# A nanobody against a PH domain: strands, rings and charges

An exposed β-sheet poses a mixed chemical problem. Its backbone offers hydrogen bonds that demand precise alignment, while its side chains set greasy and charged groups close together. The target here is a SOS1/NGEF-like PH domain-containing protein from Rhabditomorpha, possibly a single domain of it, and the binder is a nanobody. All structures and changes in binding come from a computer model's assessment of predicted interfaces, and none is measured.

The target sequence is: MDSFEVAEGDEPSKERYVFLFKNKLMITDKNDRTTPATYTHCATIRLDKYTVTTHALHEDTIILKPKELGLPQFSLKPKDSGTAEYVRKAWLKDIAEEQEAYGKRAF

The starting nanobody is: DVQLVESGGGLVQPGGSLRLSCAASESNYISGHMAWYRQGPGEQRELVAVILSGGSLVYADSVKGRFTISRDNAKNMVYLLMSNLRPEDTAVYYCNRDDQEPWGQGTQVTVSS

Backbone model:
Amino acid sequence: MDSFEVAEGDEPSKERYVFLFKNKLMITDKNDRTTPATYTHCATIRLDKYTVTTHALHEDTIILKPKELGLPQFSLKPKDSGTAEYVRKAWLKDIAEEQEAYGKRAF
Amino acid sequence: DVQLVESGGGLVQPGGSLRLSCAASESNYISGHMAWYRQGPGEQRELVAVILSGGSLVYADSVKGRFTISRDNAKNMVYLLMSNLRPEDTAVYYCNRDDQEPWGQGTQVTVSS
């Protein structure tokens, strides 16, 4: 789990907490002052329905392009500029591994 | 294959409470992340709550503040405490890990006056 500035479609970006599960990313908003930490679900991204790339001009930004009509594009920009390259690299690797694993299960 | 058995559903009046239980056939299965889903009449199955292996919790906005997910590792059980129930909470409730097989039979919750 990491925090990102997340843009969905043409909407302005917002701070979100992103979790990776089997074949999905869960986009959440963090609830204040809870023990244990709690989050509110905002969106689920089915990874088999998306192509993952980096932004042409902003290499720290992860782009999720939909394969299907009617699904929104997402952009994920790591919030801390000091760790952004590390975070982007780790997330791209983990997403690619999950997409590959899903493809094997589907056959 | 693990088997998942949901229980604790029933008929309840609006404002009432229920506690759902989820049993898994394999030891330590529920120590990873686990979730509750529900499917109402004519609706797609939707996420209700998640408990992460580290103990953090995720809730759907529609149930936040009313439902509590928990687990008991010693009993290999996951729970959903539902309070202040509303008619729109009427659904079959399922526990699952990743919104995929295996699925249990679910447990029906009906909120009606």
């Amino acid at each position: 789990m990491d925090s990102f500035e997340v843009a969905e479609g043409d909407e302005p970006s917002k701070e979100r907490y992103v979790f990776l599960f089997k074949n999905k990313l869960m986009i959440t908003d963090k609830n204040d002052r809870t023990t244990p930490a709690t989050y509110t679900h905002c969106a689920t991204i089915r990874l088999d329905k998306y192509t993952v790339t980096t932004h042409a001009l902003h290499e720290d930004t992860i782009i999720l392009k939909p394969k299907e009509l009617g699904l929104p594009q997402f952009s994920l920009k790591p919030k801390d500029s000091g760790t952004a390259e590390y975070v982007r690299k780790a997330w791209l690797k983990d997403i690619a591994e999950e997409q590959e694993a899903y493809g094997k299960r589907a056959f | 294959d693990v088997q998942l058995v949901e229980s604790g559903g029933g008929l309840v009046q609006p404002g009432g409470s229920l506690r759902l239980s989820c049993a898994a056939s394999e030891s330590n299965y529920i120590s990873g992340h686990m979730a509750w889903y529900r499917q109402g009449p004519g609706e797609q199955r939707e996420l209700v709550a998640v408990i992460l292996s580290g103990g953090s919790l995720v809730y759907a906005d529609s149930v936040k503040g009313r439902f509590t997910i928990s687990r008991d590792n010693a009993k290999n059980m996951v729970y959903l405490l539902m309070s202040n129930l509303r008619p729109e909470d009427t659904a079959v409730y399922y526990c699952n890990r990743d919104d995929q097989e295996p699925w249990g039979q679910g447990t029906q919750v009906t909120v009606s006056s």

Residues are numbered sequentially along each chain, without an antibody numbering scheme. At the outset, the nanobody's CDR2 runs along target residues P36 to H41 and also reaches F19, F21 and M26. CDR1 touches the target's F21 and CDR3 its K22, while framework residues meet K24, M26, T40 and H41. Each design is made from, and compared with, the best so far, called the working design.

## CDR2 and the target's sheet

The first design combines S56P and V58Y in CDR2. The binder's S56 rests against the target's Y39, and V58 sits among the target's M26, Y39 and H41. The pair is predicted to bind far worse and is dropped. The model finds no reliable placement for the nanobody, so new contacts cannot be read. Proline may distort the backbone, or tyrosine may overfill the space that valine occupies.

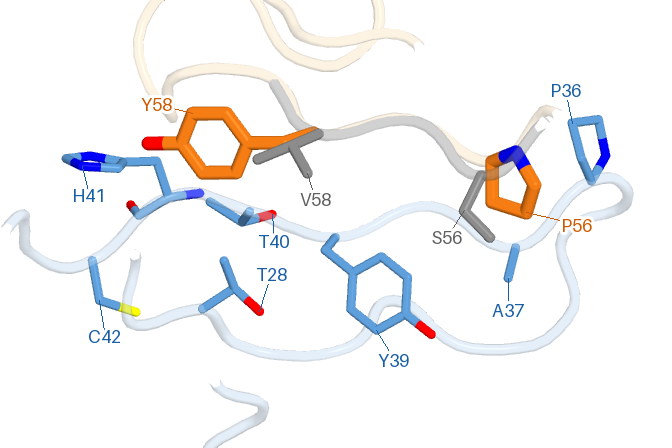
S56P and V58Y are laid onto the earlier design's pose near target residues T28, Y39 and H41, with old side chains in gray, new ones in orange and target residues in blue. Dashes in these pictures mark polar contacts in a single prediction; some don't hold up in repeat predictions, and the text doesn't count them.

L52I changes the branching of a CDR2 leucine that lies against the target's F19 and F21. Predicted affinity is essentially unchanged, and leucine stays. Isoleucine touches both rings too, although the hydrogen bond from the binder's Y37 to the target's K24 disappears. The aromatic patch seems to accept either shape of hydrocarbon.

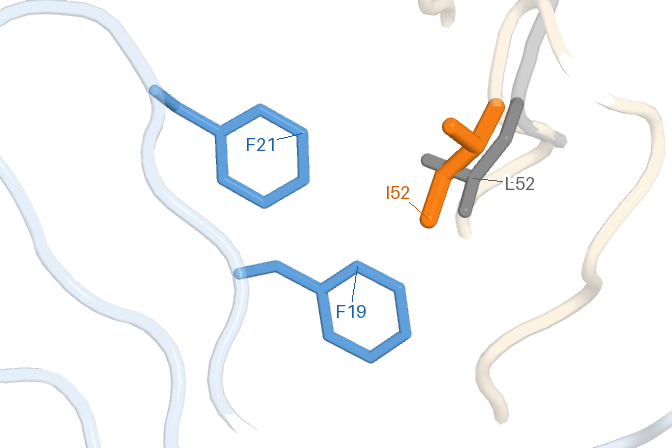
L52I is shown beside the target's F19 and F21.

Y59K replaces a CDR2 tyrosine whose backbone hydrogen-bonds to the backbone of the target's Y39 and H41. Predicted affinity decreases sharply, and the swap is discarded. Lysine keeps those bonds. Elsewhere, the binder's K64 loses its hydrogen bond to the target's T40, and the binder's D99 gains a salt bridge to the target's K24. These contacts do not readily explain so large a drop, but the ring may help hold this stretch of the nanobody in shape.

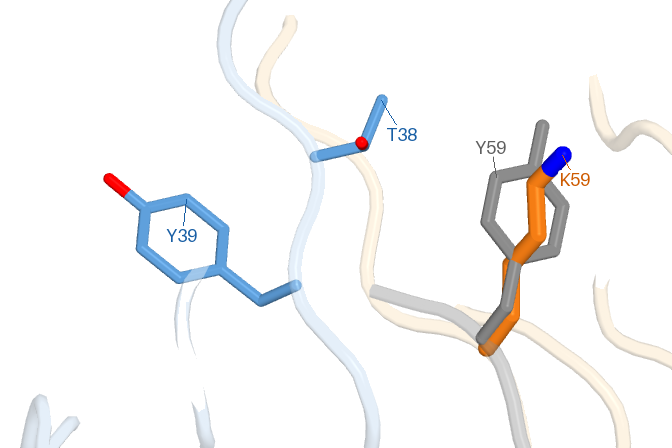
Y59K is shown with the target's T38 and Y39.

The next design pairs S56Y with L57V. The binder's S56 contacts the target's Y39, while L57 leans on P36 and T38 and makes backbone hydrogen bonds with A37 and Y39. This design is predicted to bind worse and is set aside. The new tyrosine reaches the target's M1 and F19 as well as Y39, but valine loses P36 and the bond to A37. Framework hydrogen bonds to the target's K24 and T40 also go. Added surface may fail to offset a looser strand pairing, though neither swap can be blamed alone.

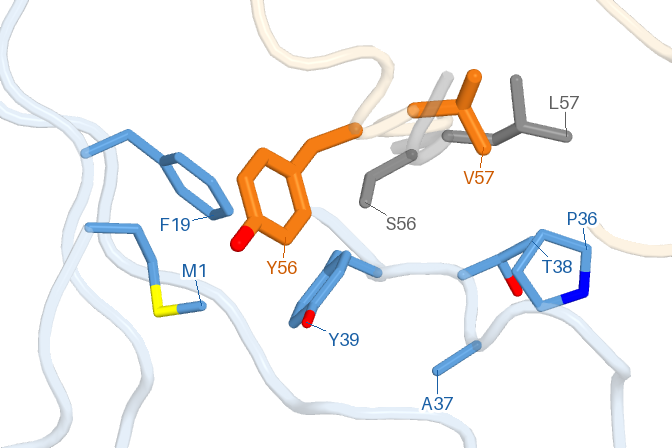
S56Y and L57V are shown with target residues M1, F19 and P36 to Y39.

Y59G comes together with D98E. The binder's Y59 pairs with the target's backbone at Y39 and H41, and D98, in CDR3, touches the target's K22. The combination is predicted to bind much worse, so the starting nanobody remains the working design. Glycine preserves the backbone bonds and glutamate adds one to the backbone of K22, but the binder's L57 loses its hold on the target's P36 and A37. A flexible glycine could loosen the strand, although the glutamate may contribute to the loss.

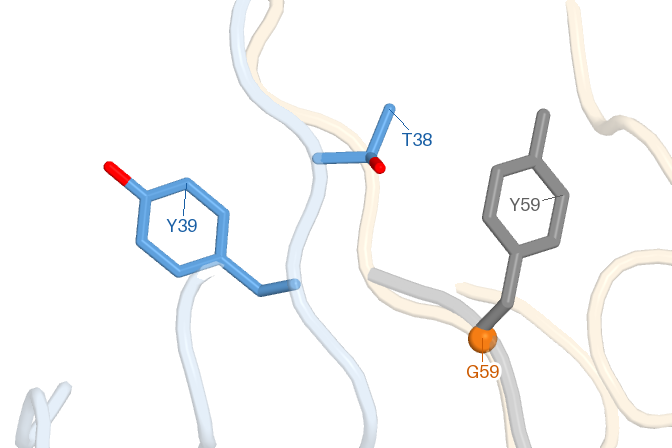
Y59G is shown near the target's T38 and Y39.

## The basic patch and the aromatic patch

Q100E turns a CDR3 amide into a carboxylate, at a position where glutamine only grazes the target's K22. Predicted affinity increases, and this becomes the working design. E100 lies against K22 and forms a salt bridge with it. The backbone of the binder's D98 gains a hydrogen bond to the target's K24, while Y37 loses its own. Since glutamine and glutamate are nearly the same size, charge complementarity is the likely source of the gain.

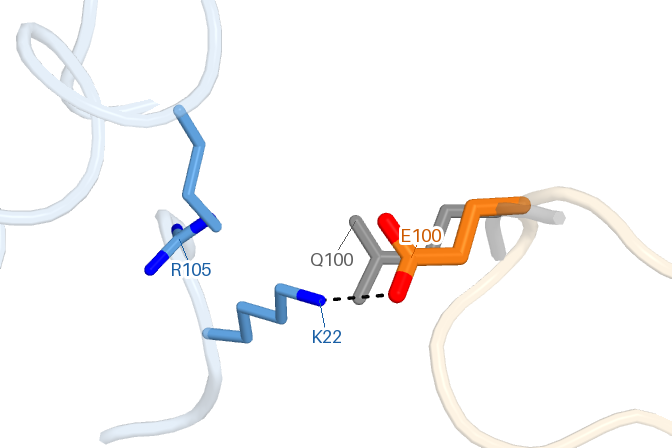
Q100E is shown with the target's K22 and R105.

L52R exchanges the binder's leucine against the target's F19 and F21 for arginine. The design is predicted to bind far worse and is rejected. No dependable arrangement of the complex emerges. Arginine can stack on aromatic rings, but here its length and the cost of stripping water from its charge probably outweigh any such benefit.

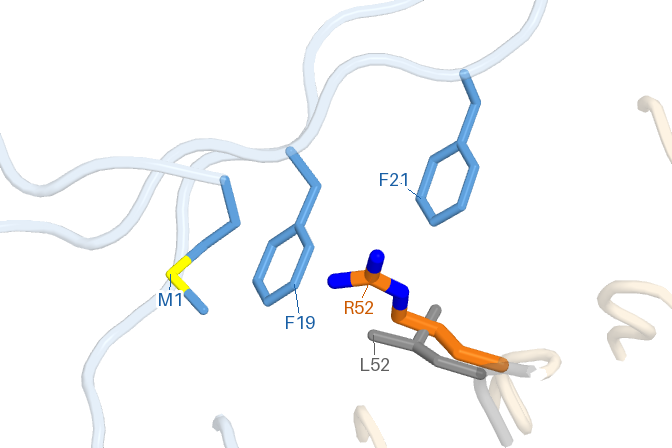
L52R is shown near the target's M1, F19 and F21.

Another design joins H33N in CDR1 with L52V in CDR2. The binder's H33 touches the target's F21, and L52 touches both F19 and F21. Together the swaps are predicted to bind better, and both join E100 in the working design. The smaller residues keep the same partners, while the binder's S56 and V58 now also reach F19. The hydrogen bond to the target's K24 passes from D98 back to Y37. Trimming bulk may let the nanobody settle more closely around the rings, but the credit belongs to the pair.

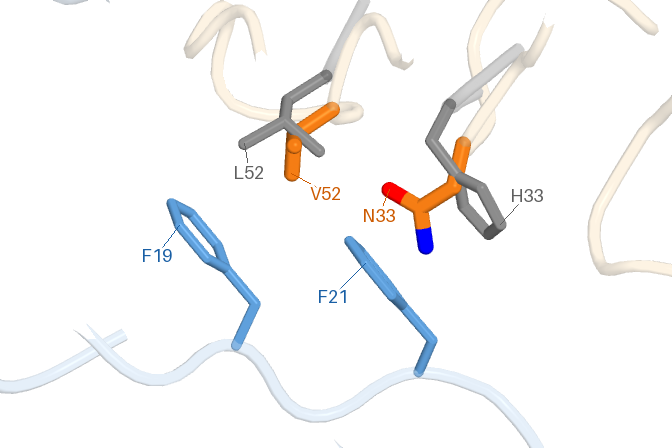
H33N and L52V are shown beside the target's F19 and F21.

S56I and D99G alter two separate regions. The binder's S56 now contacts the target's F19 and Y39, and D99, in CDR3, forms salt bridges with the target's K24 and R46. Predicted affinity decreases steeply, and neither swap is kept. Isoleucine meets the same rings as serine, but glycine merely brushes K24, and the binder's L57 slips from the target's P36 and A37. Removing the salt bridges is a plausible cause, although isoleucine may also disturb the neighboring strand.

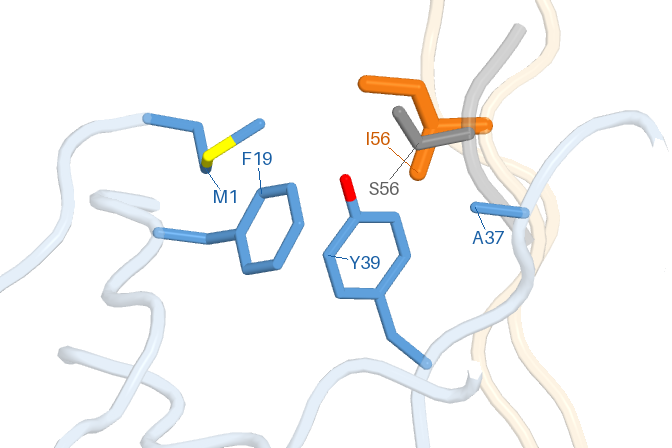
S56I is shown with the target's M1, F19, A37 and Y39.

## The CDR2 turn and strand

G54D places an acid in the CDR2 turn, where glycine makes no lasting contact with the target. Predicted affinity holds about level, and the working design keeps its glycine. Aspartate finds no steady partner either. Added negative charge seems to offer little without a positive group within reach.

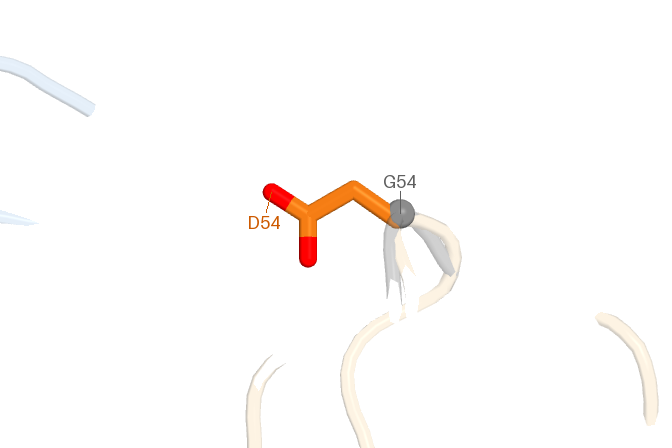
G54D is shown with no target residue close enough to be drawn.

Y59R revisits the binder's tyrosine, which in the working design rests on the target's T38 besides pairing with the backbone of Y39 and H41. The arginine version is predicted to bind worse and is not carried forward. The backbone bonds survive, but the contact with T38 does not. Taken with the lysine result, this suggests that a flexible, positive side chain is a poor substitute for the ring.

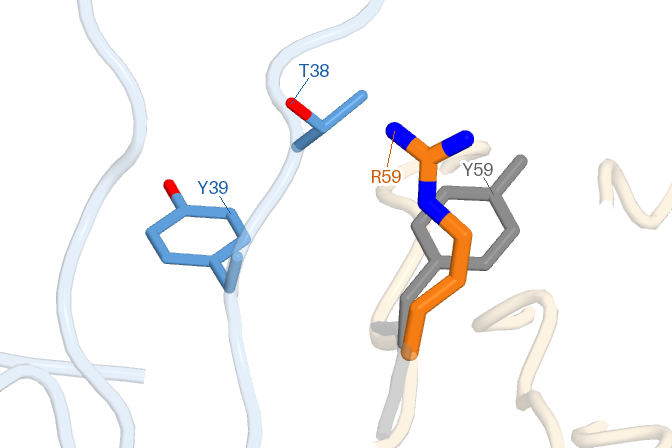
Y59R is shown with the target's T38 and Y39.

Y59F is combined with E100G. The binder's Y59 has the contacts just described, and E100 at this stage forms salt bridges with the target's K22 and R105. Predicted affinity decreases, leaving the working design as it is. Phenylalanine retains both the T38 contact and the backbone bonds. Glycine has no stable contact, and the binder's D99 loses its salt bridge to the target's K24. The lost charge pairs are the likelier cause, though a role for the tyrosine hydroxyl is not excluded.

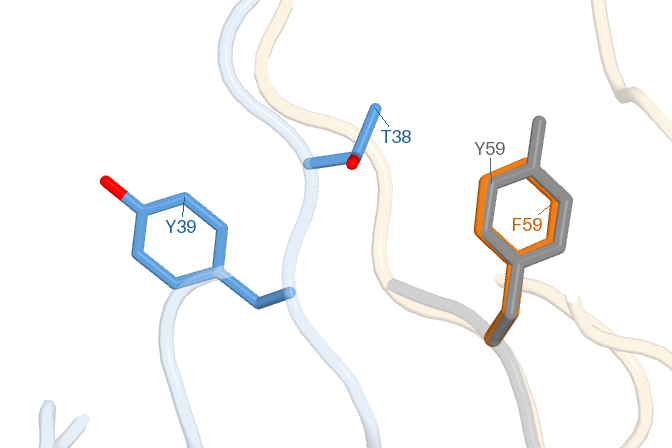
Y59F is shown with the target's T38 and Y39.

L57P changes the CDR2 leucine that touches the target's P36 and T38 and bonds to the backbone of A37 and Y39. The design is predicted to bind worse, so leucine remains. Proline keeps T38 and the Y39 bond but loses P36 and the A37 bond. It has no backbone NH to donate and its ring restricts the chain, both of which probably suit a paired strand poorly.

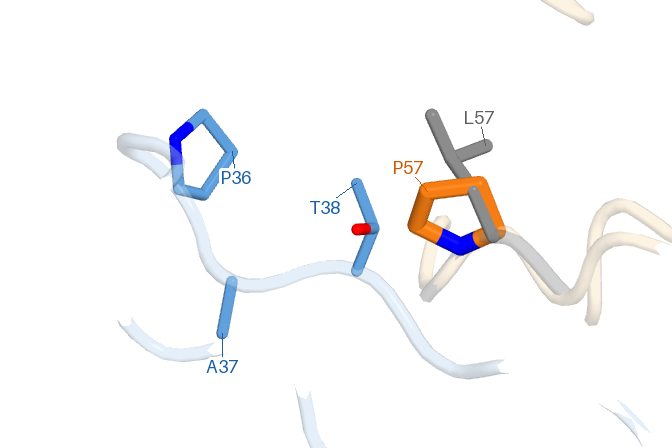
L57P is shown with the target's P36, A37 and T38.

## Position 98 and the CDR2 edge

D98W puts tryptophan in place of the CDR3 aspartate that touches the target's K22. Predicted affinity decreases, and the swap is dropped. Tryptophan leaves K22 for F21, K24 and M26. Meanwhile the binder's Y37 loses its bond to K24, L47 loses M26, and L57 loses P36. The large ring appears to displace existing contacts, and it also removes a negative charge near the target's lysines.

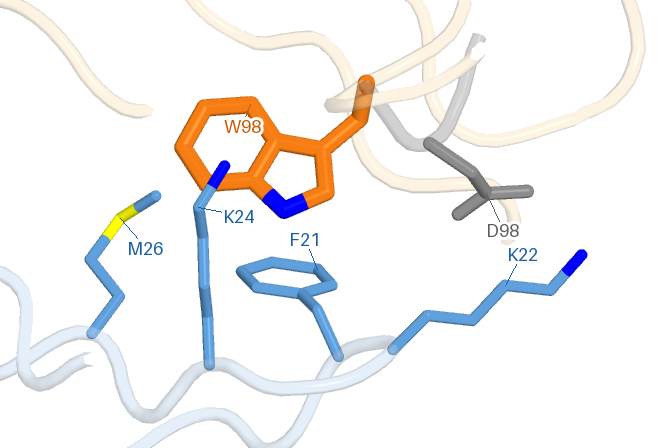
D98W is shown with the target's F21, K22, K24 and M26.

D98Y replaces the same aspartate, beside the target's K22, with tyrosine. This design is also predicted to bind worse and is not retained. Tyrosine reaches the same target residues as tryptophan, and now both L47 and V50 of the binder part from M26, while Y37 again loses K24. Either aromatic residue seems to compete for surface that the nanobody already covers.

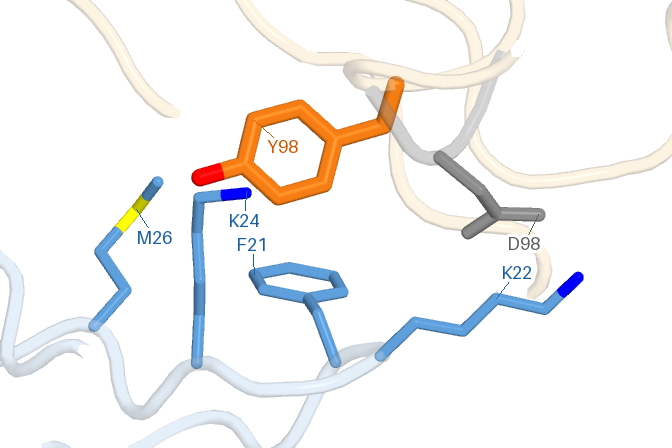
D98Y is shown with the target's F21, K22, K24 and M26.

S56D and L57H make the CDR2 edge more polar. The binder's S56 touches the target's F19 and Y39, and L57 contacts P36 and T38, with backbone bonds to A37 and Y39. Predicted affinity is about the same, and the working design stands. Aspartate keeps serine's partners, whereas histidine keeps only the Y39 bond. The contacts do not explain why this loss is tolerated. It cautions against blaming the valine and proline results solely on losing P36 and A37.

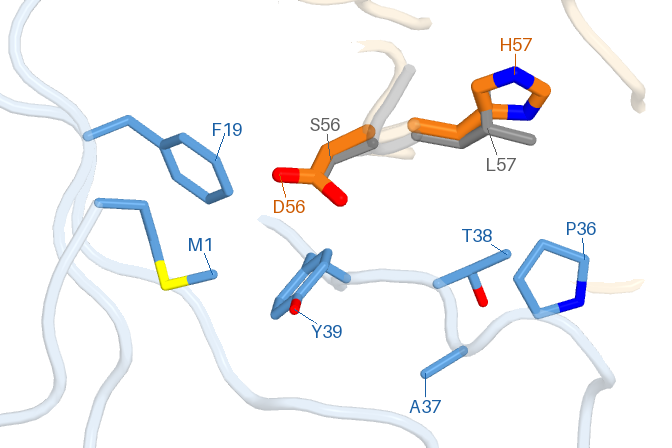
S56D and L57H are shown with target residues M1, F19 and P36 to Y39.

D98G removes the binder's side chain that rests against the target's K22. The design is predicted to bind far worse and is discarded. Glycine makes a backbone hydrogen bond to the target's K24, but the binder's D99 loses its salt bridge there and Y37 its hydrogen bond. The binder's V58 also loses a contact with the target's T28. Crowding cannot explain this result, so aspartate probably contributes something itself, through its charge or by shaping CDR3.

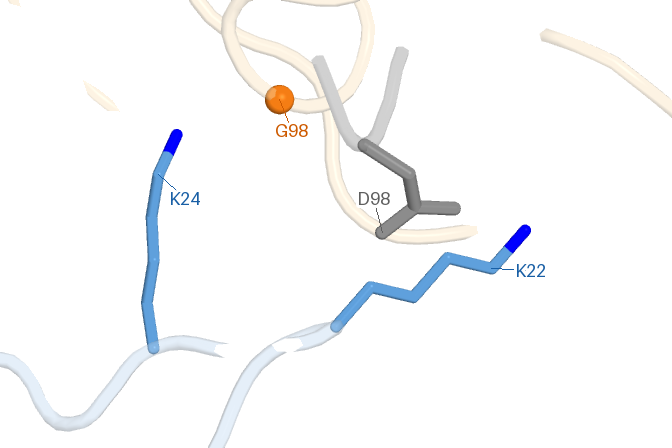
D98G is shown with the target's K22 and K24.

## The assembled interface

The best design carries H33N, L52V and Q100E. It is predicted to bind far better than the starting nanobody, and the model is confident in its interface.

Its sequence is: DVQLVESGGGLVQPGGSLRLSCAASESNYISGNMAWYRQGPGEQRELVAVIVSGGSLVYADSVKGRFTISRDNAKNMVYLLMSNLRPEDTAVYYCNRDDEEPWGQGTQVTVSS

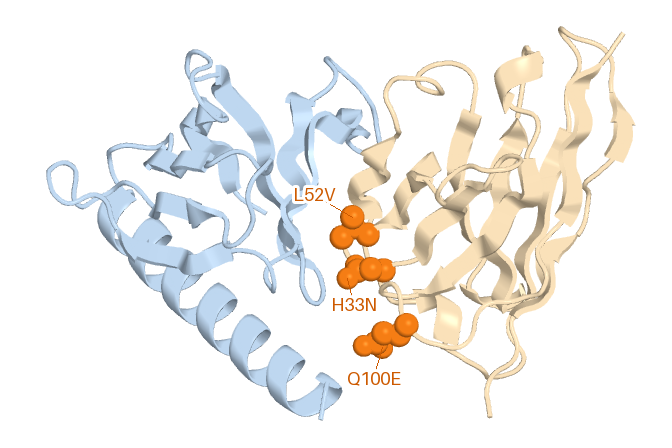
The whole final complex is shown with the target in pale blue, the binder in pale orange and the side chains changed by H33N, L52V and Q100E as orange spheres.

## What this target asks of a binder

The predictions favor a CDR2 strand, binder positions 57 to 59, that pairs with the target's backbone at A37, Y39 and H41. Leucine suits 57 and tyrosine suits 59, while L47, V50 and V58 cover the target's M26. Against the target's F19 and F21, they favor a compact aliphatic residue at binder position 52, best as valine together with asparagine at 33.

Facing the target's K22, K24, R46 and R105, the predictions favor the acidic CDR3 run of D98, D99 and E100. The evidence is most direct at 98 and 100, since 99 changes only alongside another swap.

They disfavor positive side chains at binder positions 52 and 59, proline at 57, and aromatic residues or glycine at 98. Designs with bulky residues at 56 also fare poorly, though always with a second swap. Across this site, the predictions favor modest side chains that preserve the strand pairing, with negative charge placed where a basic partner can reach it.